# Replacing residues in an antibody Fv against a YegP family protein

The target is a YegP family protein from Sulfurimonas sp., and the binder is an antibody Fv.

Target sequence: MAEDKKNGYYVLTKNINATQPYRYVLKAPNHETILSSENYTTSRNARNGIESTRVNGIVEEHFEKRTSKADEPYFVLKATNGEIIGVSEMYSSTNACEHGIKAVIKYAAQASLVDETGSDGDNGSEGPVITNNPVRSKSNKYA

Starting Fv: VH: QVQLVQSGAEVKKPGSSVKVSCKASGGSLSNDSISWVRQAPGQGLEWMGSIAPKYGITNYAQKFQGRVTITADESTSTAYMELSSLRSEDTAVYYCARLREFSFDHWGQGTLVTVSS VL: DIQMTQSPSSVSASVGDRVTITCRASQGIFSFLNWYQQKPGKAPKLLIYAASDLQSGVPSRFSGSGSGTDFTLTISSLQPEDFATYYCQQGFSPPTFGQGTKVEIK

The two are predicted to dock like this:
Amino acid sequence: MAEDKKNGYYVLTKNINATQPYRYVLKAPNHETILSSENYTTSRNARNGIESTRVNGIVEEHFEKRTSKADEPYFVLKATNGEIIGVSEMYSSTNACEHGIKAVIKYAAQASLVDETGSDGDNGSEGPVITNNPVRSKSNKYA
Amino acid sequence: QVQLVQSGAEVKKPGSSVKVSCKASGGSLSNDSISWVRQAPGQGLEWMGSIAPKYGITNYAQKFQGRVTITADESTSTAYMELSSLRSEDTAVYYCARLREFSFDHWGQGTLVTVSS
Amino acid sequence: DIQMTQSPSSVSASVGDRVTITCRASQGIFSFLNWYQQKPGKAPKLLIYAASDLQSGVPSRFSGSGSGTDFTLTISSLQPEDFATYYCQQGFSPPTFGQGTKVEIK
């Protein structure tokens, strides 16, 4: 019971008004968001994205530091094939950005999953979801 | 530019409960992490717990587990901390603080809670 | 839990003095170390985050250094408004604070 609070956690959400309604974030135990995923068409693909983040998020070489046009540091996390699977928020300094990377490395593999895809209801179940099976090519870019 | 405004001072008897509010102005709590930190007279700072206001996900310092409850109402941008079974050693100033980039960058003004018979 | 130990507990100093406060973590925290200033009756104020990054609006006479377990806050030339209590805090969870260092007028 208390053990979940020392690990980070993924939050899986669904925006039913979007064509790609599923996404996840990784949160540190202090509740800060340290990585945000792309959007996915299905819950299964988003969950595969989480598993890809667990594997890639502990490999320092898969992080790439970047600078926004406003000169704000941030980072991306890449899968082995070079595809971007996650992006950070904008940080106030290069040091803060490096702390974000260290936090993802620390928490990505063992983080629990909080399923909020039915959170606008009270049961946590998925609502109606249209699965586009022929377009599973997105899931291949995380392997 | 976020400001955290807390409810006023309270005097409580041992064994009772207190609930302190923390309202964010100039911003929303939806993507924030809010913590509660207390300071007994003449003492240092002691973290009590945190909440992700958007999801209501909490974690508590082991010392306060079972006595503290932290909640948030995202629609009013307000976080709450309730401490039960009060003792005289719970006399302290209670702060809410926003956590970003692993630091407490904004603090409420503090709420003095005095526990006396 | 990670324990934070500050030294000294207090320092008596004059305007213009260089003041150094140290903070030691019980285990490695990389640079996840913050410094706060607190004046009587006021909330703490963030001065330094990520060990060495100066918070916006904080005078440049404040600086932080260190990594791993040993950290230092330096005030290069003490000003009258700098008489306060200073706390270090490690940024992992659960967050923990040093016991404080009171900087007072000599």

The site spans the target's strand residues Y9, V11 and K27, loops at P29–E32 and M90–S93, and a helical surface from N95 to Y107. Numbering is sequential along each chain, with no antibody scheme applied. All structures and binding effects here are computed rather than measured.

## 1. Heavy-chain Y55M

Built from the starting Fv, our current lead, the Y55M mutant is predicted to be a much weaker binder. In CDR-H2, the tyrosine lies against target V11, T13, K27 and E116. Methionine yields no reliable pose, so its contacts are unknown, but a flexible chain may cover this patch less well than a flat ring.

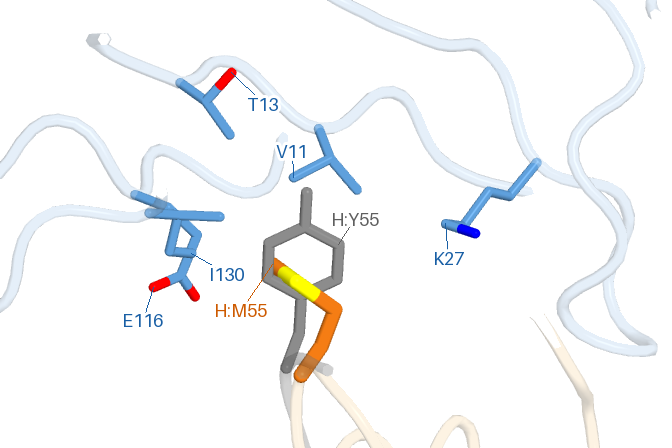
Heavy-chain Y55M near target V11, T13, K27 and E116, with the old side chain gray, the new one orange and target residues blue. Here and below, any dashes link polar atoms that lie close in one sampled model; the text goes by what most predictions agree on, which may be fewer bonds.

## 2. Light-chain F92Y

The replacement is F92Y in CDR-L3, and the computed verdict is stabilizing for binding. Both rings rest against target K106. Elsewhere, heavy-chain F102 trades target A28 for H99, and hydrogen bonds to target H31 and E32 drop out. The added hydroxyl may suit a polar surface, though the contacts don't explain the gain. This mutant becomes the current lead.

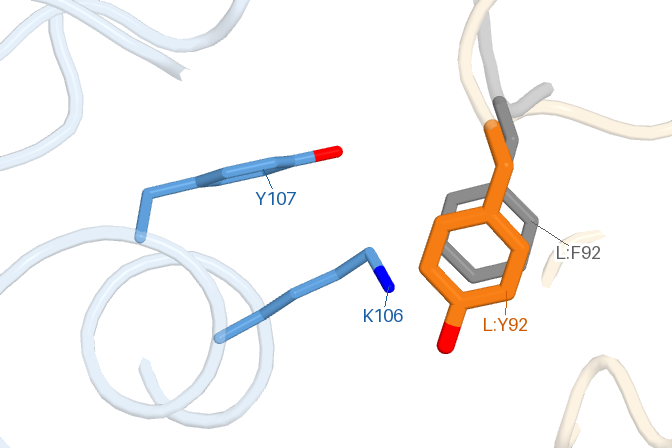
Light-chain F92Y beside target K106 and Y107.

## 3. Heavy-chain E101Q

Against the target, E101Q shows a predicted loss in affinity. The CDR-H3 glutamate hydrogen-bonds to target E32 through its backbone and to S92, and lies against Y91. Glutamine keeps these contacts and adds a bond to the target M90 backbone, but the light chain loses its K102 contact and a bond to N95. Perhaps a charged carboxylate accepts hydrogen bonds better here. The lead keeps glutamate.

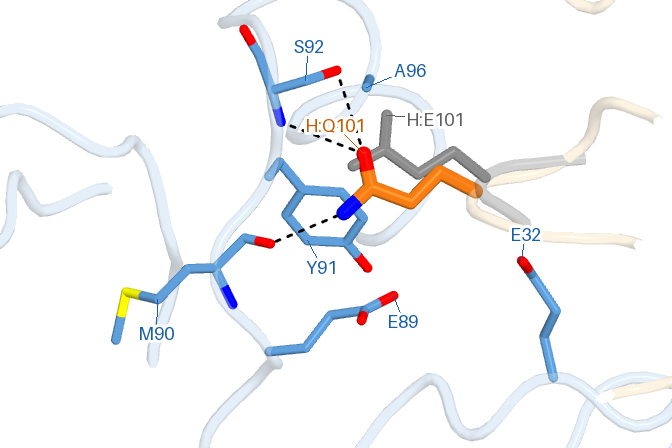
Heavy-chain E101Q among target E32, M90, Y91 and S92.

## 4. Heavy-chain F102Y

The model reports severely impaired binding for F102Y. This CDR-H3 phenylalanine nestles against target E32, H99 and A103. Tyrosine keeps H99 and the backbone bond to E32, but touches N30 and loses its packing with E32 and A103. The spot near A103 probably wants a purely nonpolar ring, and the replacement is dropped.

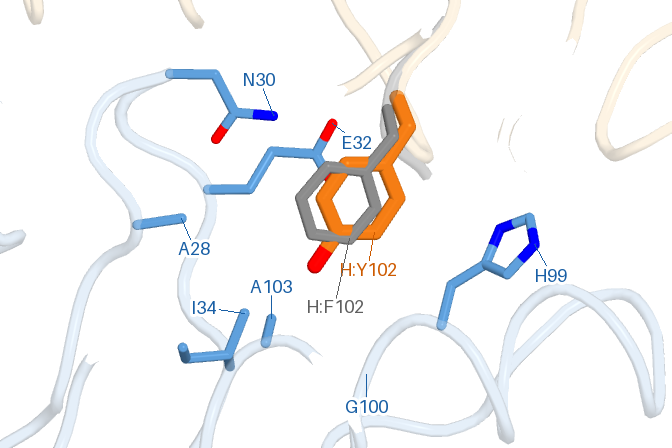
Heavy-chain F102Y among target N30, E32, H99 and A103.

## 5. Light-chain A50Y

With A50Y in place, the Fv is expected to bind far more loosely. The CDR-L2 alanine only grazes target N95 and H99. Tyrosine presses on both, reaches A96 and gains a backbone bond to N95. However, light-chain S31 loses its bond to target H99, and light-chain F32 leaves K102. The ring seems to crowd out useful contacts, so alanine stays.

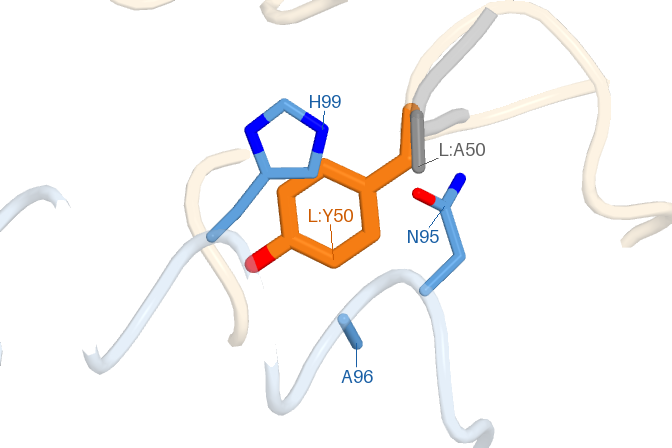
Light-chain A50Y facing target N95, A96 and H99.

## 6. Heavy-chain L99F

Made from the current lead, the L99F mutant is predicted to be much the weaker binder. Leucine and phenylalanine both meet target N30 from CDR-H3, so the contacts leave the loss unexplained. A rigid ring may simply fit less well. Leucine is retained.

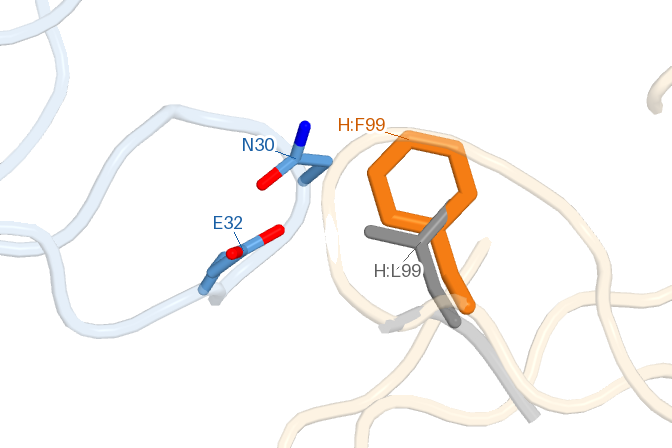
Heavy-chain L99F near target N30 and E32.

## 7. Heavy-chain A52D

The change is A52D in CDR-H2, and the modelled effect on binding is stabilizing. Alanine only leans on target H31. Aspartate keeps that contact, hydrogen-bonds to target Y9 and forms a salt bridge with K27. Light-chain Y92 also gains a backbone bond to target K106, while light-chain S93 leaves P29. A short acid reaching two polar partners plausibly explains the gain. The current lead now carries A52D and F92Y.

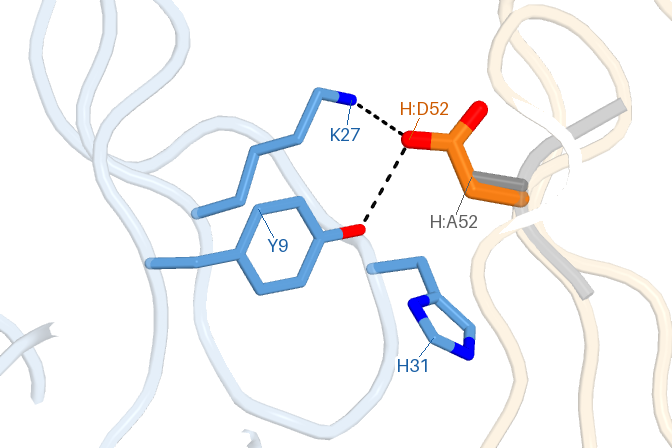
Heavy-chain A52D with target Y9, K27 and H31.

## 8. Light-chain D53N

D53N comes out with a large predicted loss in affinity. The CDR-L2 aspartate hydrogen-bonds to target S93 and N95, whereas asparagine hardly reaches either. Light-chain Y49 and Y92 also lose their bonds to target S92 and K106. Since the shape changes so little, the charge likely matters at the start of this helix. Aspartate stays.

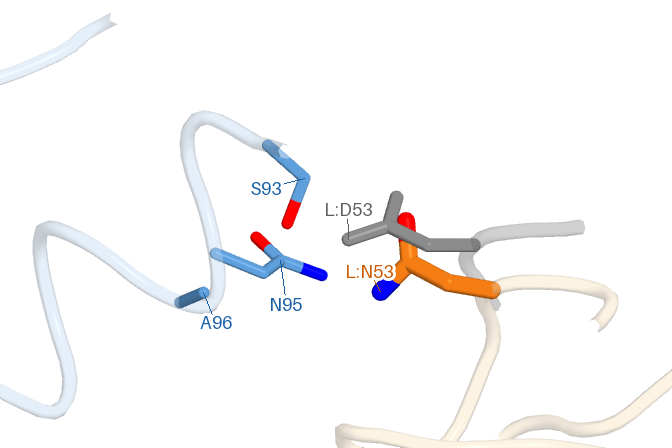
Light-chain D53N near target S93, N95 and A96.

## 9. Heavy-chain L99Y

For L99Y, the model predicts badly impaired binding. Leucine in the current lead touches target N30 and E32, but tyrosine keeps only N30. The pose shifts, and heavy-chain E101 loses its packing against target S92 and A96. Together with L99F, this suggests too little room for an aromatic ring. The lead is unchanged.

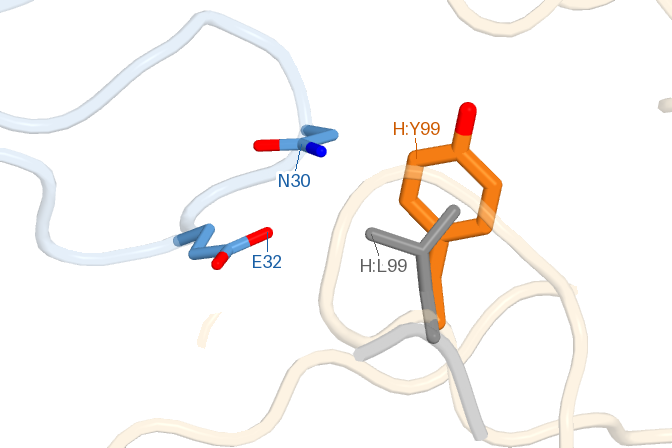
Heavy-chain L99Y beside target N30 and E32.

## 10. Heavy-chain F102R

Once F102R is introduced, the Fv is predicted to hold the target far more loosely. Phenylalanine's packing against target N30, H99 and A103 disappears, leaving only the backbone bond to E32, and the pose moves. A flexible, charged side chain is probably a poor substitute for the nonpolar ring, which is kept.

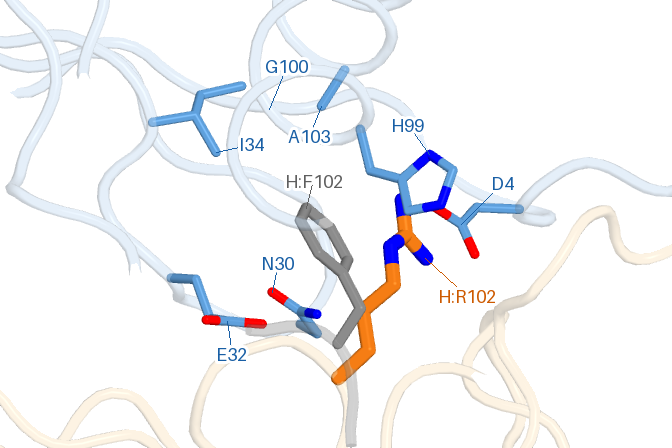
Heavy-chain F102R among target N30, E32, H99 and A103.

## 11. Heavy-chain S33R

The S33R mutant of the current lead is a far weaker binder in the calculation. The CDR-H1 serine hydrogen-bonds to the target N30 backbone and sits against H31. With arginine, the Fv docks differently, making a salt bridge to target E38 and touching E83. The original site likely cannot take so long a side chain, and serine stays.

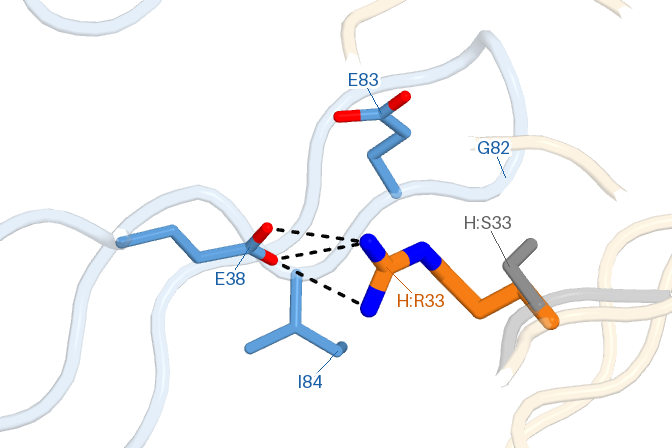
Heavy-chain S33R near target E38 and E83, with the old binder laid onto the new pose.

## 12. Light-chain S52Y

The replacement is S52Y in CDR-L2, and the computed verdict is roughly neutral for binding. Serine hydrogen-bonds to target N95, while tyrosine merely brushes it. That bond apparently contributes little, and the ring finds no new partner. The current lead stands.

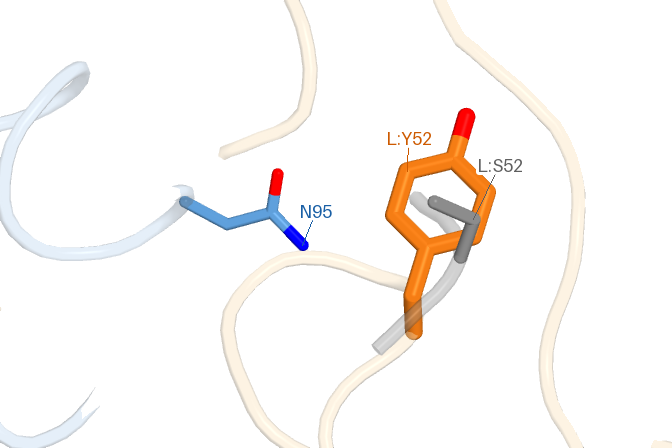
Light-chain S52Y beside target N95.

## 13. Heavy-chain I51W

Assessed against the target, I51W gives a steep drop in predicted affinity. This CDR-H2 isoleucine scarcely meets target H31. Tryptophan makes no consistent target contact, and the Fv takes a different pose. The effect is probably indirect, with the bulky ring disturbing the loop that presents heavy-chain D52 and Y55. Isoleucine is kept.

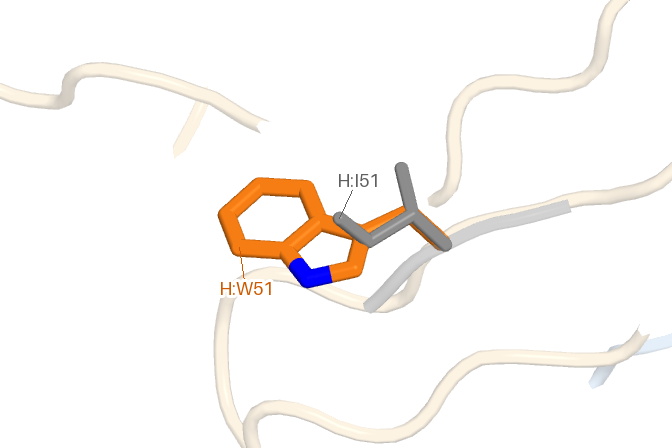
Heavy-chain I51W, with the old binder laid onto the new pose and no target residue close enough to draw.

## 14. Heavy-chain I57Y

The model's result for I57Y is impaired binding. In CDR-H2, isoleucine rests on target K5, Y9 and V114. Tyrosine keeps the latter two and hydrogen-bonds to E116, but the pose shifts, costing heavy-chain E101 its packing on target S92 and light-chain Y92 its bond to K106. The new bond apparently cannot repay those losses, so the replacement is dropped.

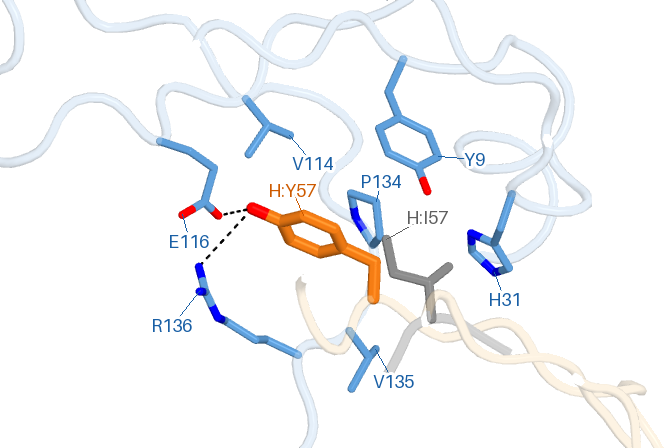
Heavy-chain I57Y near target Y9, V114 and E116.

## 15. Heavy-chain F102L

With F102L, the Fv is expected to bind much less tightly. Leucine keeps the backbone bond to target E32 but loses phenylalanine's packing against N30, H99 and A103. Heavy-chain N59 and E101 lose contacts too. Hydrophobicity alone seems insufficient: tyrosine, arginine and leucine all give up A103, suggesting that phenylalanine's particular shape matters. It remains in the lead.

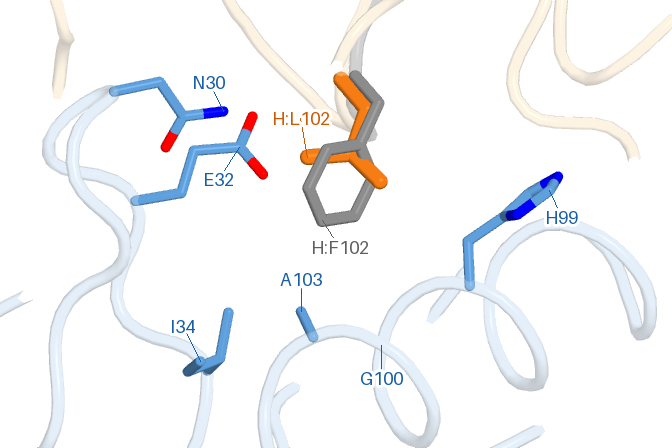
Heavy-chain F102L among target N30, E32, H99 and A103.

## 16. Heavy-chain S33L

Built on the current lead, the S33L mutant is predicted to be far weaker. Leucine still touches target H31 but has no hydroxyl to bond with the N30 backbone. Arginine loses that bond as well, so the position appears to need a small hydrogen-bonding side chain. Serine is retained.

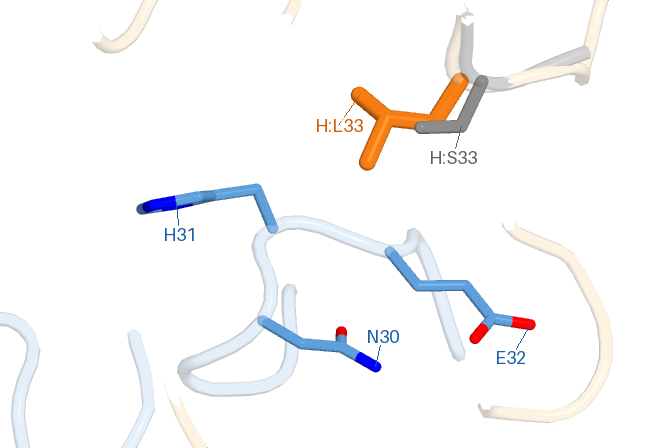
Heavy-chain S33L near target N30, H31 and E32, with the old binder laid onto the new pose.

## 17. Light-chain Y92T

The change is Y92T, and the predicted effect is destabilizing for binding. Tyrosine lies along target K106 and bonds to it through the backbone, while threonine makes no lasting target contact. A hydroxyl alone is apparently not enough without a ring to meet the lysine's hydrocarbon stretch. Tyrosine stays.

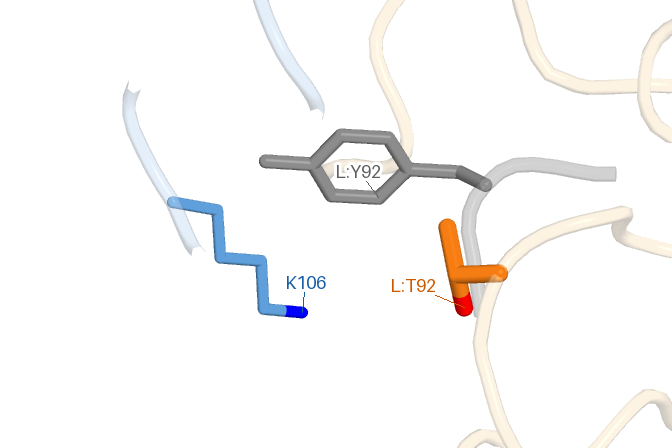
Light-chain Y92T beside target K106.

## What this target wants from a binder

The best design carries light-chain F92Y and heavy-chain A52D. It is predicted to bind far better than the starting Fv, and its interface is modelled with confidence.

Final Fv: VH: QVQLVQSGAEVKKPGSSVKVSCKASGGSLSNDSISWVRQAPGQGLEWMGSIDPKYGITNYAQKFQGRVTITADESTSTAYMELSSLRSEDTAVYYCARLREFSFDHWGQGTLVTVSS VL: DIQMTQSPSSVSASVGDRVTITCRASQGIFSFLNWYQQKPGKAPKLLIYAASDLQSGVPSRFSGSGSGTDFTLTISSLQPEDFATYYCQQGYSPPTFGQGTKVEIK

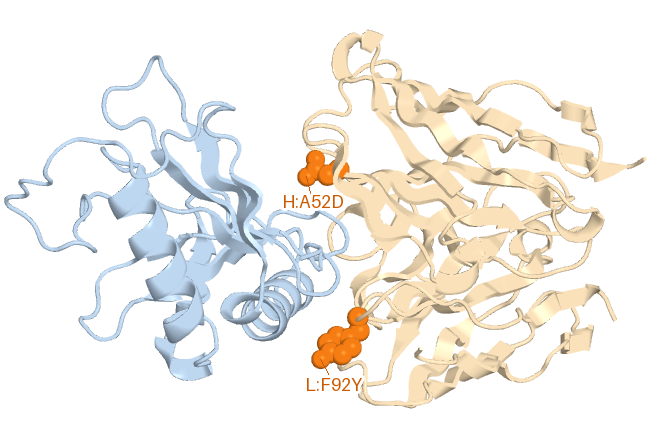
The whole final complex, with the target pale blue, the binder pale orange and the side chains that differ from the start as orange spheres.

On the heavy chain, the predictions favor aspartate at 52 for target Y9 and K27, tyrosine at 55 over V11, and isoleucine at 57 against Y9 and V114. Around the target's N30–E32 loop, they favor a small hydrogen-bonding serine at 33, leucine at 99 and phenylalanine at 102, which also reaches H99 and A103. Glutamate at 101 suits target S92.

On the light chain, they favor aspartate at 53 for target S93 and N95, a small residue at 50, and tyrosine at 92 against K106. Light-chain 52 tolerates either serine or tyrosine.

The predictions argue against swapping the acids at heavy-chain 101 and light-chain 53 for amides, altering the heavy-chain F102 ring, or adding bulk at heavy-chain 33, 51, 57 and 99 or light-chain 50. An extra contact is a poor bargain here when it displaces existing ones.